# Mutating a nanobody against a Brevibacillus DUF1934 protein

The surface this nanobody covered on its target, a DUF1934 domain-containing protein from Brevibacillus, was made mostly of β-strands, with mixed polar and hydrophobic side chains and loops along the rim. Nothing was measured: all structures and outcomes here came from computational prediction.

Target sequence: MQDVLLDLHSKQRSGGQLEEVTQRYHSKAVAKPSGWFFSYHESIGDVGEVRTVLKISDAEVTILRQGSLEMKQRFQSGVSTESIYHSPFGRFRMKVHTRRMQVTKEGNRPTAVDISYQLWLNDAYVGEVDLAFQLDWR

Starting nanobody: EVQLVESGGGLVQPGGSLRLSCAASGYLVSSYLNGWYRQAPGKGREFVAAIFSESTKNYADSVKGRFTISRDNSKNTVYLQMNSLRAEDTAVYYCAALFITANLLLYWGQGTQVTVSS

The predicted pose of the binder on its target:
């Protein structure tokens, strides 16, 4: 496994308002036939720990979270996906419609992922989300 | 800067009612999962209720039918109406907000004391 710095920048637009967050993680990267896997840990304040896996392939990106929060988000351009979001506030049906997804590589290694998507919880529209992952290979 | 300020706690008799308020700043309550947790003396924090929209609410079994969560987007405020209060509802009540994109961010208020006693 290789150490990779992972920067996550997210923007959410709801009702004309913009919410913006940036975080950095220390990840372990593994290449498999199905794509690159980046594993890192997240904390939800003092509620608990979450183990997160970011899977990157040319056509699909998946974020899988397990622990104090459980969720799976699958991104593929033009595709809508649904999953169950197990949050600290209970269970919700999460729907994601991916408008656009782009993976940037240097050689065989992904260096950036940019995703634009729409988000719903229990059929209530949340907003437009832009995600940007930057991967700094050490 | 995200801030959550609770108010409306106090001393109340069993069977009584209280309404808690959570005034939010630095974010829109309509864009987050908002909710309430409580912590009784010597216990961990316990989920009480959550809201994303009027059609999207969750309640702990122990409060279902007695407590109602709501929000007023124009005041950027979340409410917890607590009816038929019992001694076991005695706790510090915390307002909380969870950012629901790829980043995991959970914000807490300072807490407000609710005491149910004869």
């Amino acid at each position: 496994m290789q150490d990779v710095l992972l920067d996550l920048h997210s923007k959410q637009r709801s009702g004309g308002q913009l919410e913006e967050v940036t975080q950095r993680y220390h990840s372990k990267a593994v290449a498999k036939p199905s794509g690159w896997f980046f594993s890192y840990h997240e904390s939800i304040g003092d509620v608990g720990e979450v183990r997160t896996v970011l899977k990157i392939s040319d056509a699909e990106v998946t974020i899988l979270r397990q622990g104090s929060l459980e969720m799976k988000q699958r991104f593929q351009s033009g595709v809508s996906t649904e999953s169950i979001y197990h949050s600290p506030f209970g269970r919700f049906r999460m729907k994601v419609h991916t408008r656009r997804m782009q993976v940037t590589k240097e050689g065989n290694r992904p260096t950036a992922v940019d995703i634009s998507y729409q988000l719903w919880l229990n059929d209530a529209y949340v907003g437009e989300v832009d995600l940007a992952f930057q991967l700094d290979w050490r | 800067e995200v801030q959550l300020v609770e108010s409306g706690g106090g001393l109340v008799q069993p069977g009584g009612s209280l309404r808690l308020s959570c005034a939010a700043s630095g974010y829109l309550v309509s864009s987050y999962l908002n909710g309430w947790y409580r912590q009784a003396p010597g216990k961990g924090r316990e989920f009480v209720a959550a809201i994303f929209s009027e059609s999207t609410k969750n309640y702990a079994d122990s409060v279902k039918g007695r407590f109602t969560i709501s929000r007023d987007n124009s005041k950027n405020t979340v409410y917890l109406q607590m009816n038929s209060l019992r001694a076991e509802d005695t706790a510090v009540y915390y307002c909380a907000a969870l950012f629901i994109t790829a980043n995991l961010l959970l914000y807490w208020g300072q807490g407000t004391q609710v005491t149910v006693s004869s």

Numbering runs sequentially along each chain, without an antibody scheme. Residues belong to the binder unless marked as the target's. Each candidate was built on and compared with the baseline, the best design up to that point.

## Y32A/G35N

In CDR1, Y32 lay against target E19, and G35 grazed target F89. Predicted binding after Y32A/G35N was worse than the baseline's. A32 found no lasting partner, and framework Y37 lost its hydrogen bond to the backbone of target P88. Either removing the ring or crowding the target loop could have been responsible.

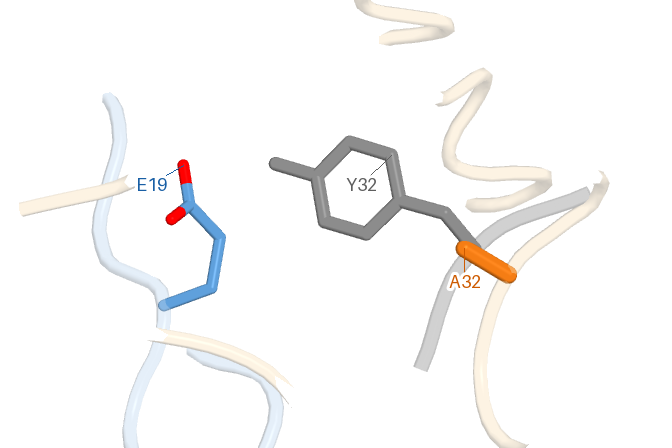
Y32A beside target E19, with the old side chain gray, the new one orange and target residues blue. Here and below, any dashes link polar atoms that lie close in one sampled model; the text counts only contacts that most of the models share.

## F99Y/A102N

In CDR3, F99 contacted target Q12, E19 and V21, while A102 touched target L131 and hydrogen-bonded through its backbone to target R65. The pair was a predicted improvement and became the baseline. Y99 hydrogen-bonded to the backbone of target E19, and N102 to target Q73 and Y117. Polar groups plausibly suited this partly polar surface, though neither mutation was isolated and new bonds need not be essential.

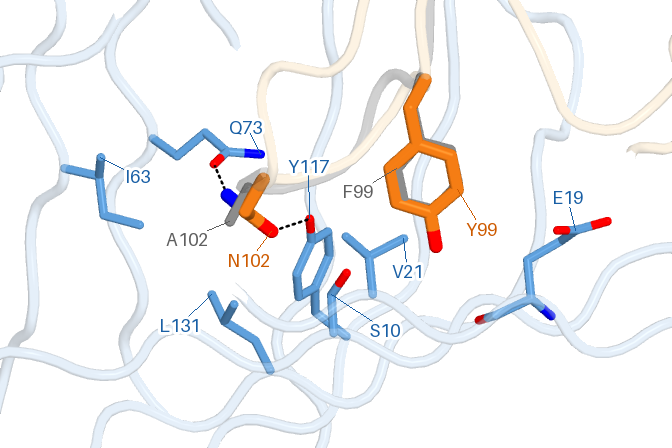
F99Y/A102N among target S10, E19, V21, Q73, Y117 and L131.

## A50T/L104Y

A50 in CDR2 touched target F89, and L104 in CDR3 nestled among target E42, I44, V50 and R65. One would have expected this variant to bind far more weakly than the baseline. T50 additionally reached target F92, but Y104 made only glancing contacts, suggesting that its rigid ring fitted the leucine's niche poorly.

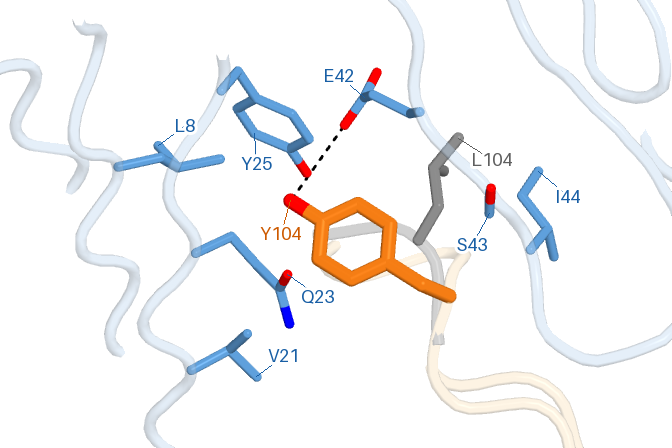
L104Y near target Q23, E42, S43 and I44.

## L28Y/S53Y

L28 in CDR1 rested on target Q17, and S53 in CDR2 skimmed target A124. The modelled variant looked like neither a better nor a worse binder, so the baseline stayed. Y28 added target E19 and Y53 settled against target A124, but L33, F52 and T56 lost contacts, perhaps cancelling the gains.

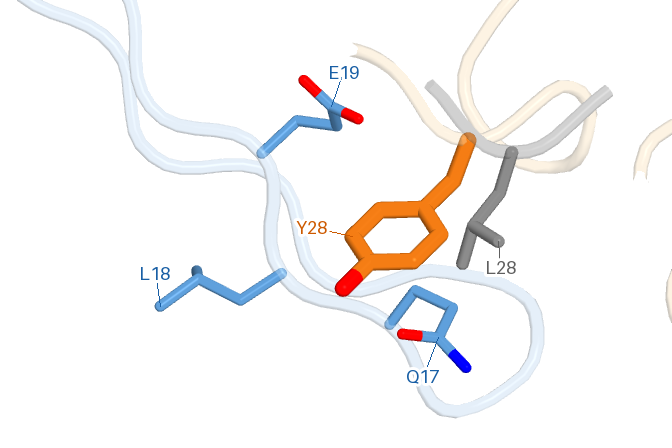
L28Y alongside target Q17, L18 and E19.

## N34Y/S55Q/T101G

N34 in CDR1 and S55 in CDR2 only brushed target F89 and A124, respectively. T101 in CDR3 hydrogen-bonded to target S10 and touched target Q12 and V129. Following these mutations, the target was predicted to be bound better, and all three were kept. None of the new residues made much contact, but S30 and Y32 gained hydrogen bonds to target S14 and E19. Glycine's flexibility may have let the loops settle differently.

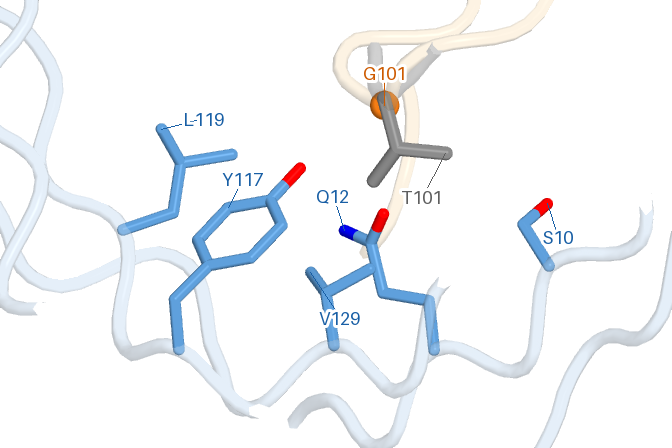
T101G near target S10, Q12 and V129.

## S31N/N102G

S31 in CDR1 touched target Q12. The N102 side chain hydrogen-bonded to target Q73 and Y117 and contacted target L131. Computed binding was on par with the baseline, which was retained. N31 still met target Q12, and G102 kept only the backbone bond to target R65, so the asparagine at 102 appeared dispensable here.

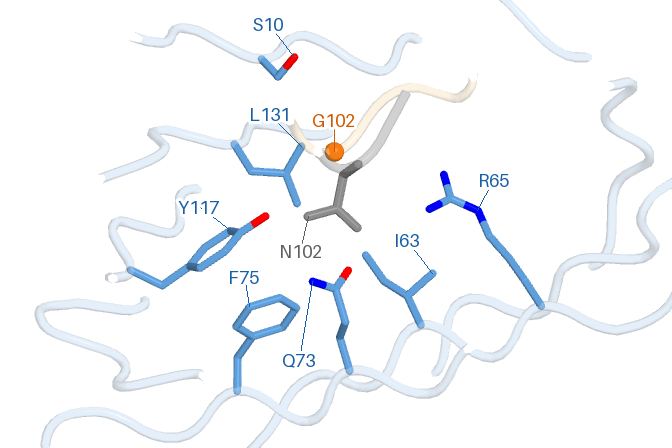
N102G near target R65, Q73, Y117 and L131.

## Y99F/N102W

Y99 hydrogen-bonded to target Q12 and lay against target E19, while N102 bridged target Q73 and Y117. This pair was a neutral change for predicted binding and was not adopted. F99 kept the packing without the hydrogen bond, and W102 spread across target L8, I63, L131 and F133, preserving the backbone bond to target R65. Hydrophobic contact apparently could replace polar contact there.

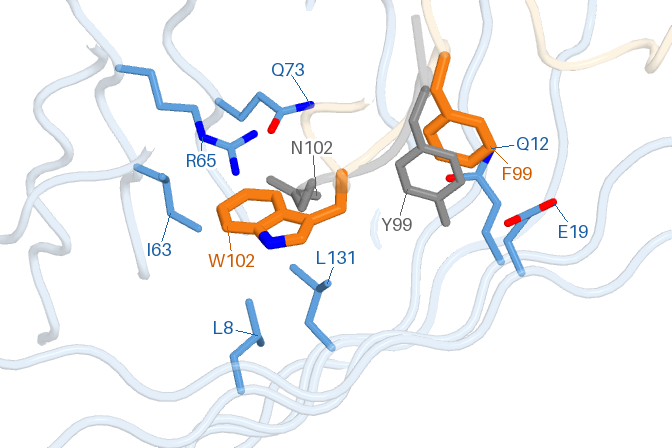
Y99F/N102W among target L8, Q12, E19, I63, R65 and L131.

## G35I/N103L/L106F

G35 sat at the edge of target F89. In CDR3, N103 hydrogen-bonded to target S10 and Q23, and L106 leaned on target I44 and V47. The variant was expected to bind far more weakly than the baseline. The pose shifted: I35 and F106 met target F89, L33 lost it, and L103 moved to target M71, Y85 and M94. Bulk at 35 or a leucine seeking greasier surroundings may have displaced the binder.

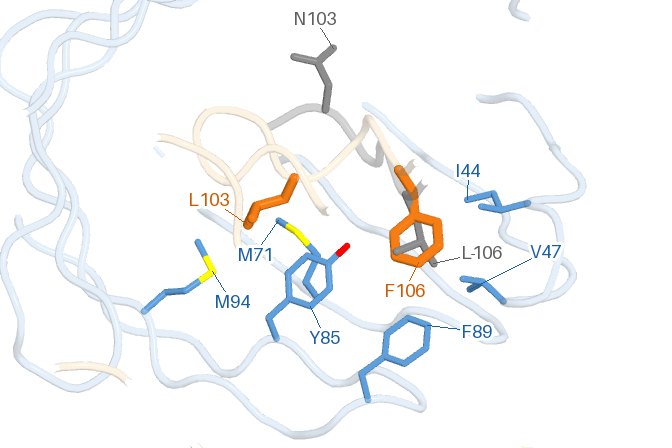
N103L/L106F, with the old binder laid onto the new pose, near target I44, V47, M71, Y85, F89 and M94.

## Y99G/N103P

Y99 covered target Q12 and E19, and N103 contacted target V21 beside its bonds to target S10 and Q23. In the model, this candidate looked no better or worse than the baseline and was set aside. G99 made almost no contact, while P103 fitted against target L8, V21 and Q23, and N102 gained a backbone bond to target S10. Compact proline may have held the loop in place without side-chain hydrogen bonds.

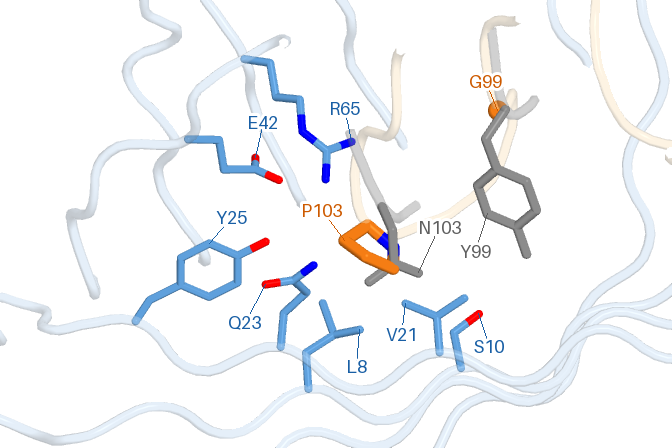
Y99G/N103P near target L8, S10, V21 and Q23.

## S30A/N102G

S30 in CDR1 hydrogen-bonded to the backbone of target S14, and N102 to target Q73 and Y117. The target was predicted to be bound as well as before, leaving the baseline unchanged. A30 lost contact, and G102 again held target R65 through its backbone. Neither original side chain seemed essential.

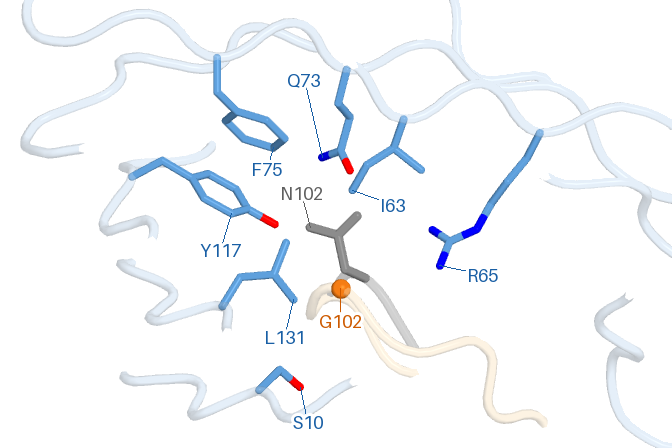
N102G facing target R65, Q73 and Y117.

## S31Y/L33Y

In CDR1, S31 touched target Q12, and L33 sat against target F89, F92 and L121. Predicted binding was far worse than the baseline's. Y33 kept the same partners, while Y31 stretched to target V126 and V129 and hydrogen-bonded to the backbones of target R13 and E128. The contacts did not explain so large a drop, though the rings may have caused crowding.

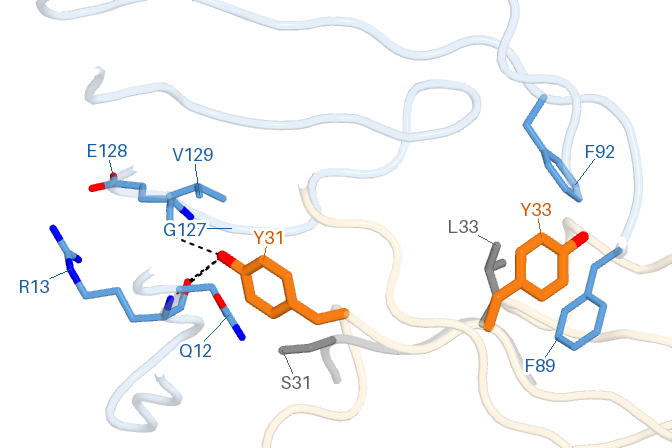
S31Y/L33Y among target Q12, R13, F89, F92, E128 and V129.

## S30D/S31D/L98I

S30 and S31 contacted target S14 and Q12, respectively, and L98 in CDR3 rested on target P88 and F89. Together the mutations were a predicted setback. D30 lost contact, D31 bonded to target S14, and I98 kept the leucine's partners. Y32 lost its bond to target E19, a glutamate that may have repelled the added negative charge.

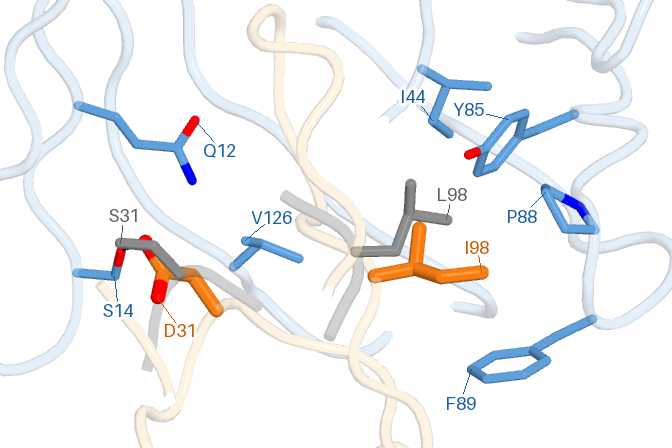
S31D/L98I near target Q12, S14, P88 and F89.

## L98F/G101T

L98 lay against target P88 and F89, and G101 only skimmed target Q12. One would have expected this variant to bind more weakly than the baseline. F98 extended to target I44 and L69, and T101 touched target Q12, but Y32 again lost its bond to target E19. This fitted a preference for glycine at 101, although the larger ring at 98 could equally have been the cause.

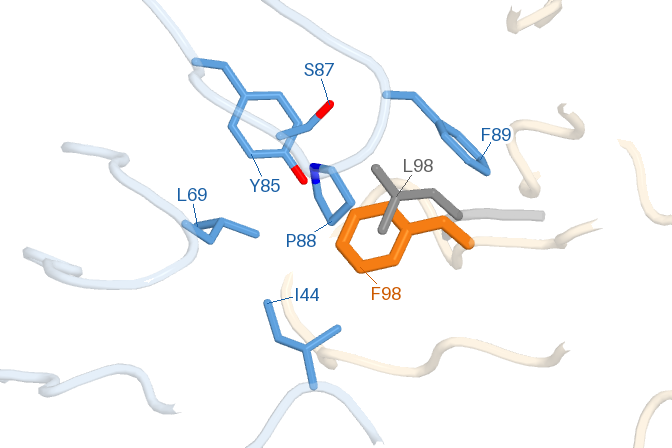
L98F among target I44, L69, P88 and F89.

## I100L/L106F

In CDR3, I100 contacted target L121 and V126, and L106 touched target I44 and V47. The modelled variant looked like a better binder and became the baseline. L100 kept only target V126, while F106 added target P88 and F89 to the leucine's partners. N103 gained bonds to the backbones of target L8 and S10. The ring probably helped by bridging neighbouring hydrophobic patches, which would point to G35I or N103L in the earlier shifted pose.

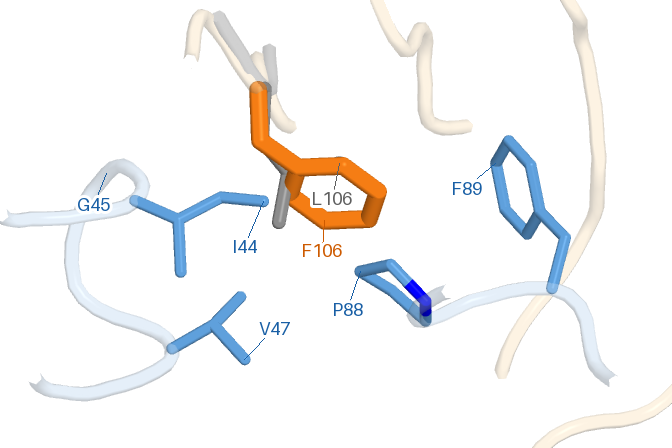
L106F among target I44, V47, P88 and F89.

## Y34F/A50T

Y34 grazed target F89, and A50 sat directly against it. Following these mutations, the target was predicted to be bound less well than by the baseline. Essentially unchanged contacts offered no explanation, although both candidates carrying A50T fared worse, hinting at limited room there.

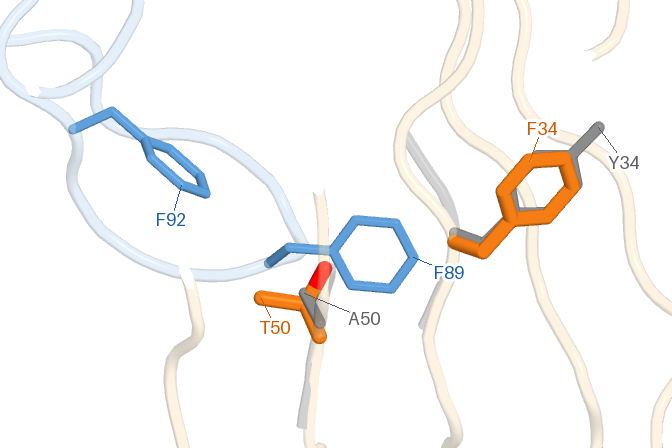
Y34F/A50T near target F89 and F92.

## F52W/Y99L

F52 in CDR2 touched target V126, and Y99 lay across target S10, E19 and V21. Computed binding was worse than the baseline's. W52 gained no partners, L99 made only faint contact, and N102 and N103 lost bonds to target R65 and S10. Since glycine had been tolerated at 99 in another pairing, losing the ring was probably not the whole cause.

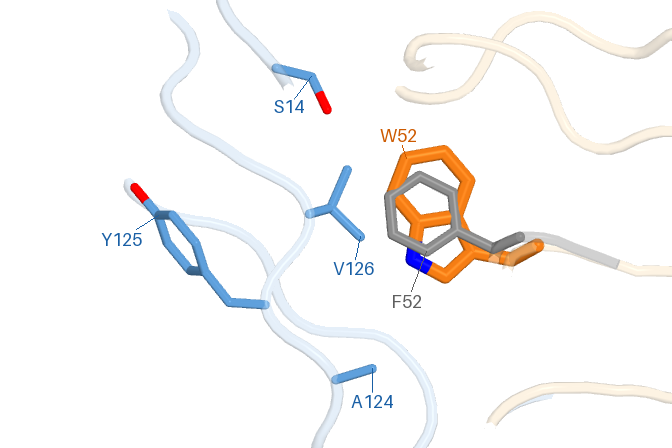
F52W near target A124, Y125 and V126.

## What the target wants

The best design carried N34Y/S55Q/F99Y/I100L/T101G/A102N/L106F and was predicted to bind far better than the starting nanobody.

Final nanobody: EVQLVESGGGLVQPGGSLRLSCAASGYLVSSYLYGWYRQAPGKGREFVAAIFSEQTKNYADSVKGRFTISRDNSKNTVYLQMNSLRAEDTAVYYCAALYLGNNLLFYWGQGTQVTVSS

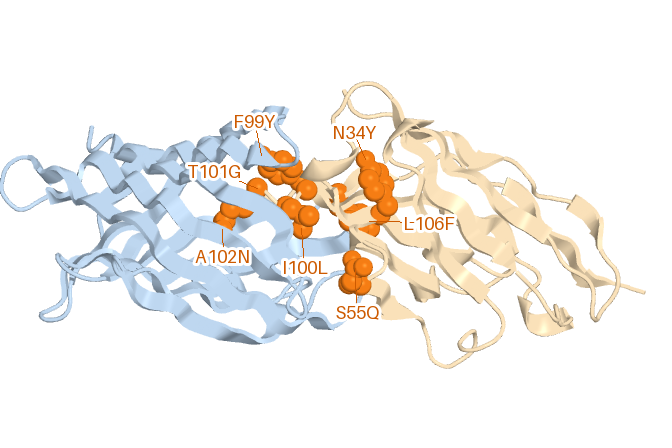
The final complex, with the target pale blue, the binder pale orange and side chains that differ from the start as orange spheres.

The predictions favored a hydrophobic cradle around target F89, formed by binder L33, Y37, F47, A50, A96, L98 and F106. Along the strands, they favored binder L100 against target V126, flexible G101, a compact asparagine or proline at 103, and L104 between target E42, V50 and R65. Binder position 102 accepted very different side chains, with its backbone typically bonding to target R65.

Combinations that enlarged binder positions 33, 35, 50, 52 or 104, replaced L98, removed the Y32 ring or put aspartates at 30 and 31 fared worse. Because mutations came in groups, these preferences remained inferences, but the predictions generally favored preserving the fit around target F89 over simply adding contacts.